The target is the chaperone modulatory protein CbpM from Paucimonas lemoignei.

Target sequence: MVNVADWLWLNDEGFCSAQHLLEYSGLAADELDDLVENGVITPIDKTSRPQSFQLHYISVARLARRLRDDFELDRRGITLAMTLINRINELESERNRLRARLIHNRANYG

Starting binder sequence: MRRERRSREDERREAEEFYERYKELVDLAMKLRRRAKRAQRRLEERPGPDGPEVRRRRARSLELFLRLAQEAYDLAEEMFELMRLARR

This is the structural model for those sequences.
């Protein structure tokens, strides 16, 4: 917890540049650009230049690089895979909300 | 009582939203499966320096990736079942 890398991961509100994302993940610039364009990785302020990103996106970019390498994916394949992962996370949230509504309805139903 | 009318309208809206999300997720999972199968065929057609351990590692990773697609499909089925139960 004393080296710089550990400090960065302990700071959830920390920020990094696109250059840092590329350096720490191993993605190519056009691969990162595709993920940003498709909403997989979102800059803090879309209008600010240069773009800054929350540090947790380093993990997302590293996953994308690992998938690229493990499956020999091209740019579109990387984006497709990461989009699917995002949709799974979103659907899990929606499932949780739907389950909560069902529990409420059963209490009313009696 | 208004509860019955609201519940029916809510169920229709939720059913339509669920079907759209289900279709989108299935479509993405199918695209992912096609990409994964295409990559597997390239691996099988390339005898080169990869060797058995590299091919085995790639096969394991491909299987995990297909498992993610299956998880997406299973989640969509769970949402469909929950929506069906909510309509009762």
């Amino acid at each position: 917890m004393v080296n710089v890398a550990d400090w960065l991961w302990l700071n959830d509100e920390g920020f990094c540049s696109a250059q840092h994302l590329l350096e720490y993940s191993g993605l190519a610039a056009d691969e990162l650009d595709d993920l940003v364009e498709n909403g997989v990785i979102t800059p803090i302020d879309k209008t600010s230049r240069p773009q800054s990103f929350q540090l947790h996106y380093i993990s997302v970019a590293r996953l994308a690089r690992r998938l690229r390498d493990d499956f020999e994916l091209d740019r579109r394949g990387i984006t497709l895979a990461m989009t699917l992962i995002n949709r799974i996370n979103e659907l899990e949230s929606e499932r949780n909300r739907l389950r909560a509504r069902l529990i409420h309805n059963r209490a009313n139903y009696g | 009582m208004r509860r019955e009318r609201r519940s029916r309208e809510d169920e229709r809206r939720e059913a339509e939203e669920f079907y759209e999300r289900y279709k989108e997720l299935v479509d993405l999972a199918m695209k992912l499966r096609r990409r994964a199968k295409r990559a597997q065929r390239r691996l099988e057609e390339r005898p080169g320096p990869d060797g058995p351990e590299v091919r085995r590692r790639r096969a394991r990773s491909l299987e995990l990736f297909l498992r993610l697609a299956q998880e997406a499909y299973d989640l969509a089925e769970e949402m469909f079942e929950l929506m069906r139960l909510a309509r009762r």

However plausible they seem, all structures and binding effects here are computed, not measured.

What do Glu14→Tyr and Glu71→Asp do to the starting binder?

Result: The variant is predicted to bind better and becomes the incumbent, the best design so far. Position 14, on the binder's first helix, trades a salt bridge with target Arg101 for a hydrogen bond to target Glu94. Asp71, on the second helix, only grazes target Ile88. Tyrosine seems the likelier contributor, though neither mutation is tested alone.

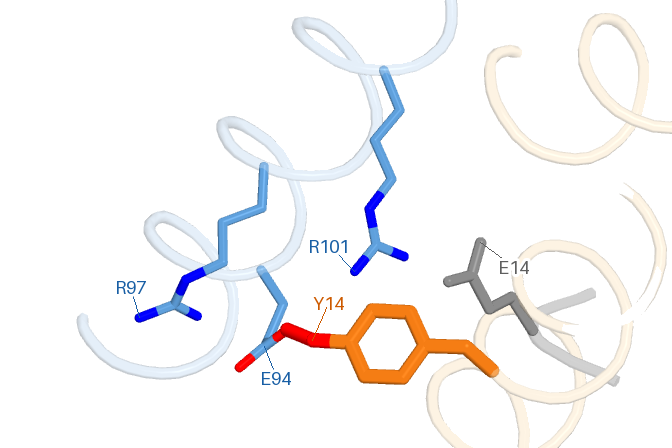
Glu14→Tyr near target Glu94, Arg97 and Arg101, with the old side chain gray, the new one orange and target residues blue. In every panel, a dashed line is a polar contact in that particular model; only those that persist from model to model count as bonds in the text.

What happens with Tyr14→Lys?

Result: Predicted binding is far worse, so Tyr14 stays. Tyrosine's hydrogen bond to target Glu94 is given up, and the complex cannot be modelled reliably. Lysine lacks the ring and may be repelled by target Arg97 and Arg101.

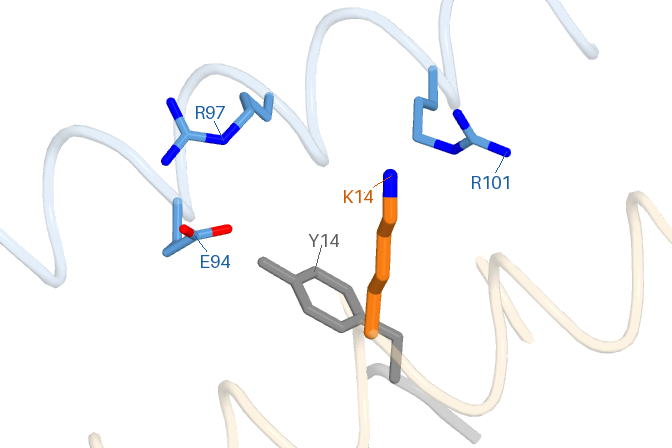
Tyr14→Lys beside target Glu94, Arg97 and Arg101.

How does Glu24→Leu fare on the first helix?

Result: The variant is predicted to bind about as well, and the incumbent stands. Glu24 only brushes target Arg87 here, and leucine brushes target Arg87 and Leu91, so little appears to be lost or gained.

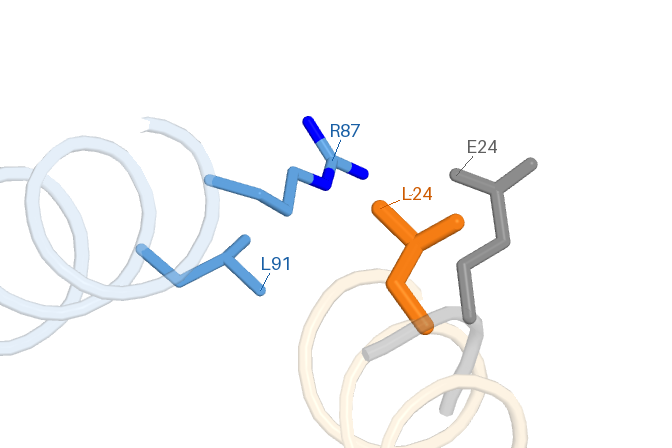
Glu24→Leu with target Arg87 and Leu91.

What follows from Phe65→Val on the second helix?

Result: This variant is predicted to bind more weakly and is dropped. Phe65 rests against target Gly77, Leu80 and Ala81, whereas with valine the binder's placement is uncertain. The shorter side chain probably cannot fill this nonpolar patch.

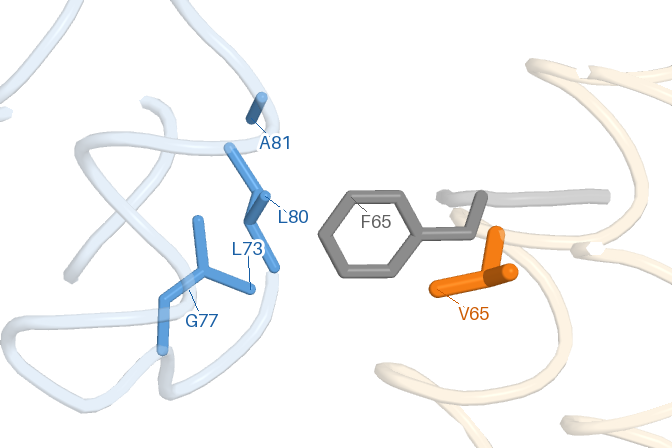
Phe65→Val among target Leu73, Gly77, Leu80 and Ala81.

What is the effect of Met1→Ile, at the binder's N-terminus?

Result: The binder is predicted to bind more tightly, making this the incumbent. Neither side chain keeps hold of the target, so local contacts do not explain the gain. Elsewhere, binder Arg21 now lies against target Glu94, and binder Arg88 gains a backbone hydrogen bond with target Arg106.

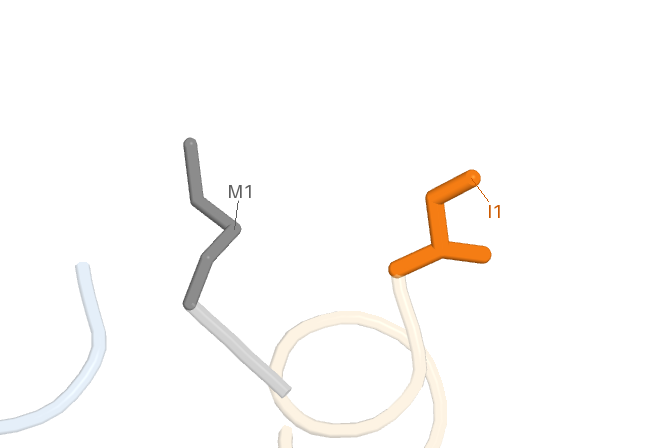
Met1→Ile, with no target residue near enough to draw.

How do Leu28→Ala and Ser61→Thr fare together?

Result: The pair is predicted to bind far worse and is discarded. No dependable arrangement emerges. In the incumbent, first-helix Leu28 nestles against target Leu84 and Ile88, while second-helix Ser61 just skims target Phe71 and Leu73. Losing leucine's hydrophobic bulk is the likelier cause, but threonine may contribute.

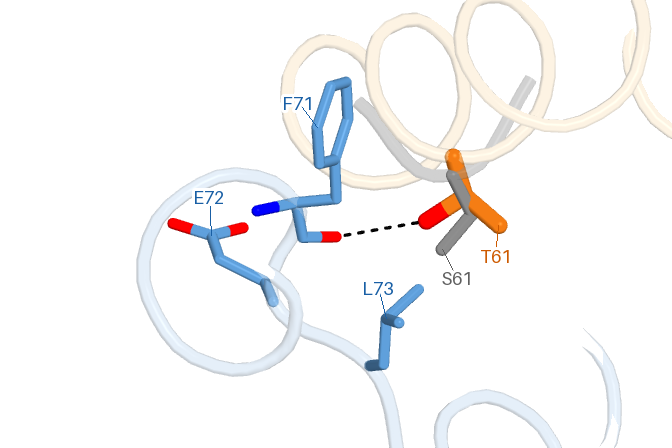
Ser61→Thr near target Phe71, Glu72 and Leu73.

What comes of combining Glu24→Met, Lys31→Met and Leu75→Ala?

Result: The combination is predicted to bind much more weakly, and the incumbent remains. The model cannot place it with confidence. Glu24 forms a salt bridge with target Arg87 in this incumbent, Lys31 has no lasting contact, and second-helix Leu75 lies across target Leu91, Glu92 and Arg95. Since position 24 tolerated leucine earlier, suspicion falls on shortening Leu75.

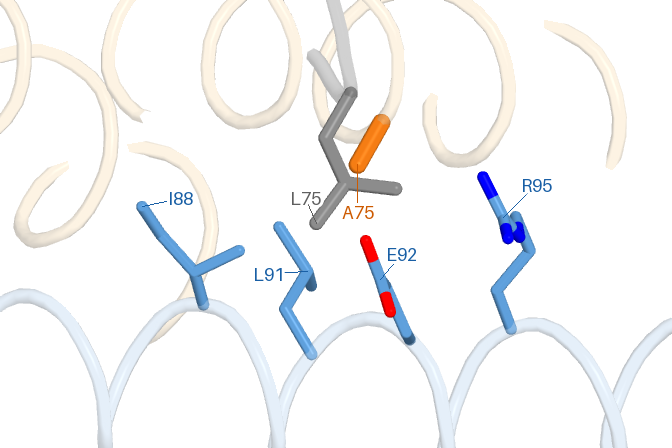
Leu75→Ala facing target Ile88, Leu91, Glu92 and Arg95.

What about Leu25→Asn with Ala86→Leu?

Result: The variant is predicted to bind worse and is set aside. First-helix Leu25 sits against target Leu91, but polar asparagine only grazes target Arg87. At the end of the second helix, Leu86 adds target Leu98 and Arg101 to alanine's contact with target Leu102. The binder shifts, and its Glu11 loses target Leu102, Asn105 and Arg106. Either lost hydrophobic contact or added bulk could be responsible.

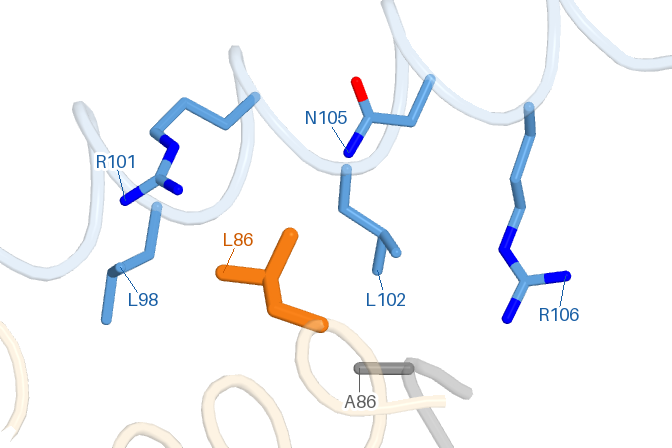
Ala86→Leu with target Leu98, Arg101, Leu102, Asn105 and Arg106.

How does the binder respond to Ala72→Gly and Leu75→Ala?

Result: It is predicted to bind far more weakly, so neither is kept. Its position on the target becomes unclear. Ala72 has no persistent contact, but glycine may loosen the second helix. Leu75, which covers target Leu91, Glu92 and Arg95, is again shortened, suggesting that its size matters, although it is never changed alone.

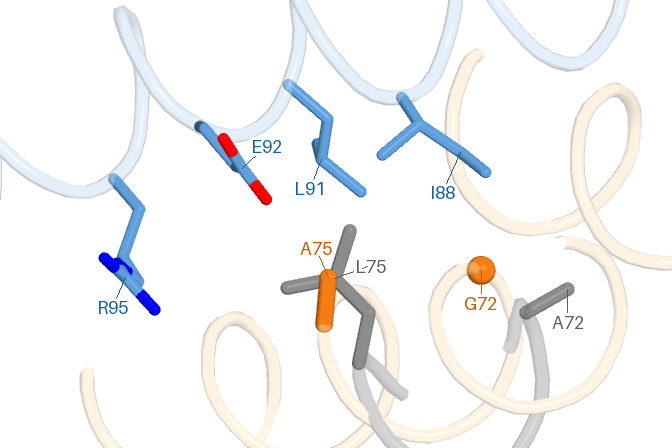
Leu75→Ala and Ala72→Gly opposite target Ile88, Leu91, Glu92 and Arg95.

What do Glu11→Asn, Phe18→Trp and Ala86→Leu do together?

Result: This trio is predicted to bind much worse and is rejected. No trustworthy complex is obtained. On the incumbent's first helix, Glu11 hydrogen-bonds to target Asn105 and pairs with target Arg106, while Phe18 leans on target Leu98; Ala86 meets target Leu102. Asparagine removes a charge and the other mutations may crowd the interface, but their effects cannot be separated.

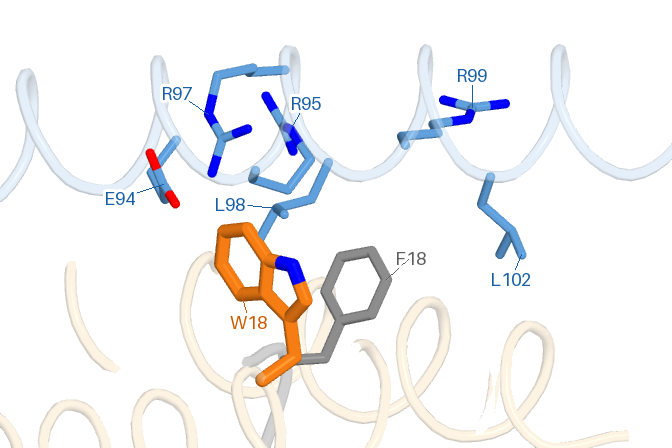
Phe18→Trp near target Glu94, Arg95, Arg97, Leu98, Arg99 and Leu102.

What happens with Leu68→Lys on the second helix?

Result: The variant is predicted to bind far more tightly and takes over as incumbent. Leucine touches target Leu84, Ile85 and Ile88. Lysine keeps both isoleucine contacts and adds a hydrogen bond to target Asn89, so its long carbon chain and polar tip seem to suit the edge of this hydrophobic patch. The binder also shifts, bringing its Lys31 onto target Leu84 and its Ala39 onto target Phe71, which may help.

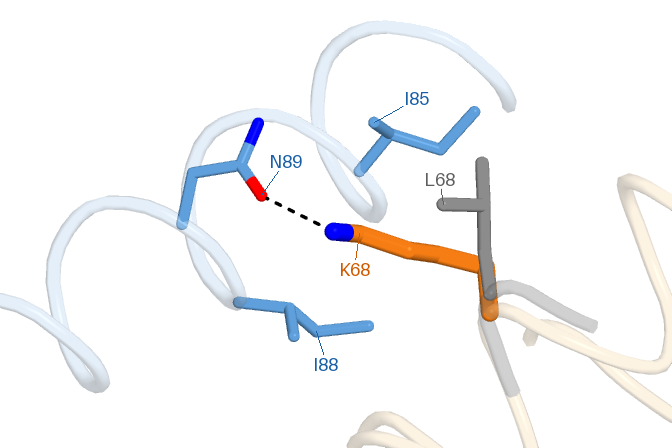
Leu68→Lys with target Ile85, Ile88 and Asn89.

How do Leu64→Glu, Phe65→Val and Leu82→Met fare on that same helix?

Result: Far worse binding is predicted, leaving the incumbent in place. The modelled fit becomes unreliable. Beforehand, Leu64 touches target Leu63, Phe65 sits among target Leu67, Phe71, Ala81 and Ile85, and Leu82 meets target Arg95 and Arg99. Valine was already unfavorable alone, and a charge at position 64 may add to the cost.

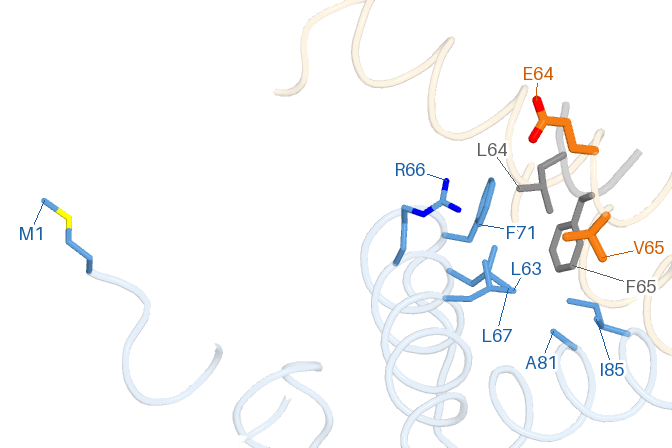
Phe65→Val and Leu64→Glu near target Met1, Leu63, Arg66, Leu67, Phe71, Ala81 and Ile85.

What does Met79→Ser do, farther along the second helix?

Result: The binder is predicted to bind much more weakly, so Met79 stays. Methionine lies along target Arg95, while the serine variant has no well-defined placement. A small polar residue probably leaves a gap against the nonpolar part of that arginine.

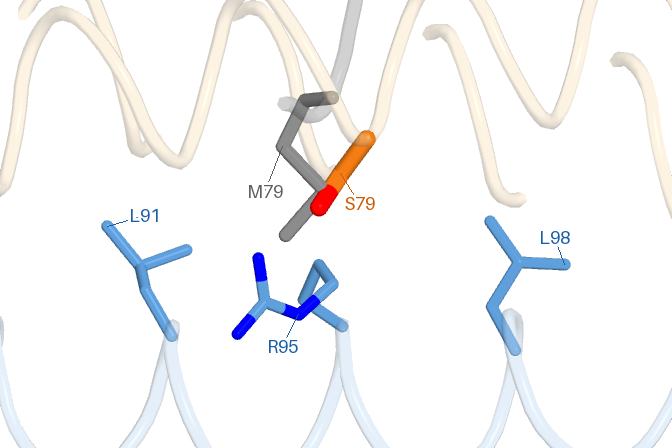
Met79→Ser beside target Leu91, Arg95 and Leu98.

What follows from Glu4→Leu, Phe18→Val and Arg35→Ile, all on the first helix?

Result: This variant is predicted to bind better and becomes the incumbent. Position 4 has no stable contact either way, and Val18 keeps phenylalanine's contact with target Leu98. Where Arg35 touched target Leu80, isoleucine also reaches target Phe71 and Ala81, plausibly a better match for this nonpolar surface. Binder Tyr14 gains packing and a backbone hydrogen bond with target Leu98. No single mutation can be credited.

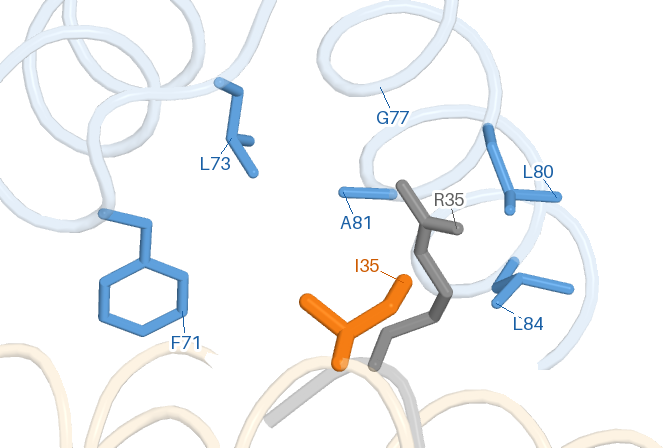
Arg35→Ile among target Phe71, Leu73, Gly77, Leu80, Ala81 and Leu84.

What is the effect of Lys31→Met by itself?

Result: The variant is predicted to bind about equally well and is not adopted. Both side chains reach from the first helix to target Leu84, suggesting that a long flexible chain serves here with or without a charge.

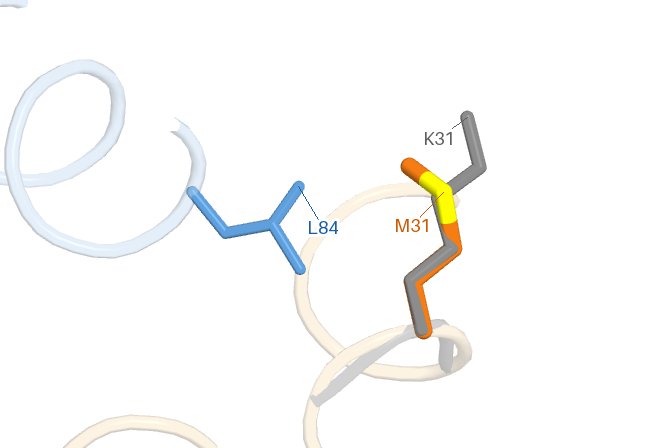
Lys31→Met against target Leu84.

How does Arg6→Phe fare, early in the first helix?

Result: Predicted binding is essentially unchanged, and the incumbent holds. Arginine has no consistent contact, while phenylalanine touches target Asn105. Binder Ser7 loses its contact with target Tyr109, perhaps offsetting any gain.

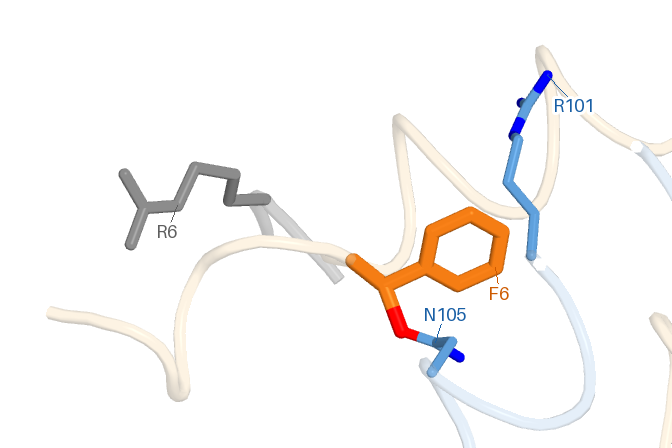
Arg6→Phe near target Arg101 and Asn105.

The best design carries Met1→Ile, Glu4→Leu, Glu14→Tyr, Phe18→Val, Arg35→Ile, Leu68→Lys and Glu71→Asp. It is predicted to bind far better than the starting binder, with a confidently modelled interface.

Final binder sequence: IRRLRRSREDERRYAEEVYERYKELVDLAMKLRRIAKRAQRRLEERPGPDGPEVRRRRARSLELFLRKAQDAYDLAEEMFELMRLARR

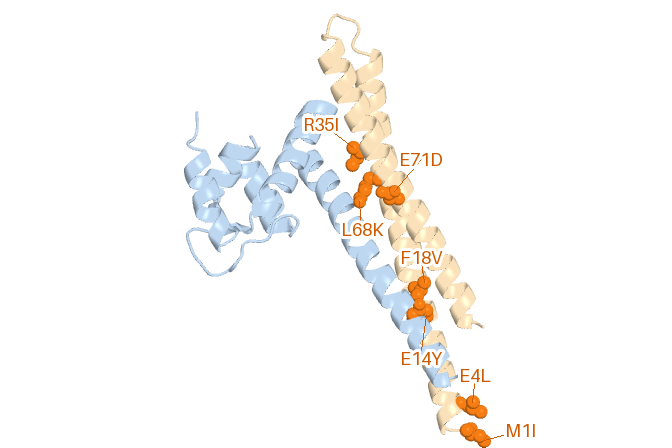
The final complex, with the target pale blue, the binder pale orange and side chains that differ from the start as orange spheres.

For this target, the predictions favor two helices covering a long hydrophobic strip. At one end, binder Phe65 and Ile35 supply nonpolar bulk against target Phe71 and Ala81. In the middle, binder Leu25, Leu28 and Leu32 cover target Leu84, Ile88 and Leu91, while binder Leu75 and Met79 lie along target Arg95. The clearest evidence for sizeable nonpolar side chains is at positions 65 and 79, which were changed alone.

At the margins, the predictions favor side chains that both pack and hydrogen-bond: binder Lys68 at target Ile85, Ile88 and Asn89, and binder Tyr14 at target Leu98. The final model also pairs binder arginines with target Asp70 and Glu72, and binder glutamates with target Arg87, Arg95, Arg99 and Arg101. Binder positions 6, 24 and 31 appear tolerant.

The predictions argue against lysine at binder position 14, valine at 65 and serine at 79. Less certainly, because these came in combinations, they discourage shrinking Leu28 or Leu75, making position 25 polar, or enlarging positions 18 and 86.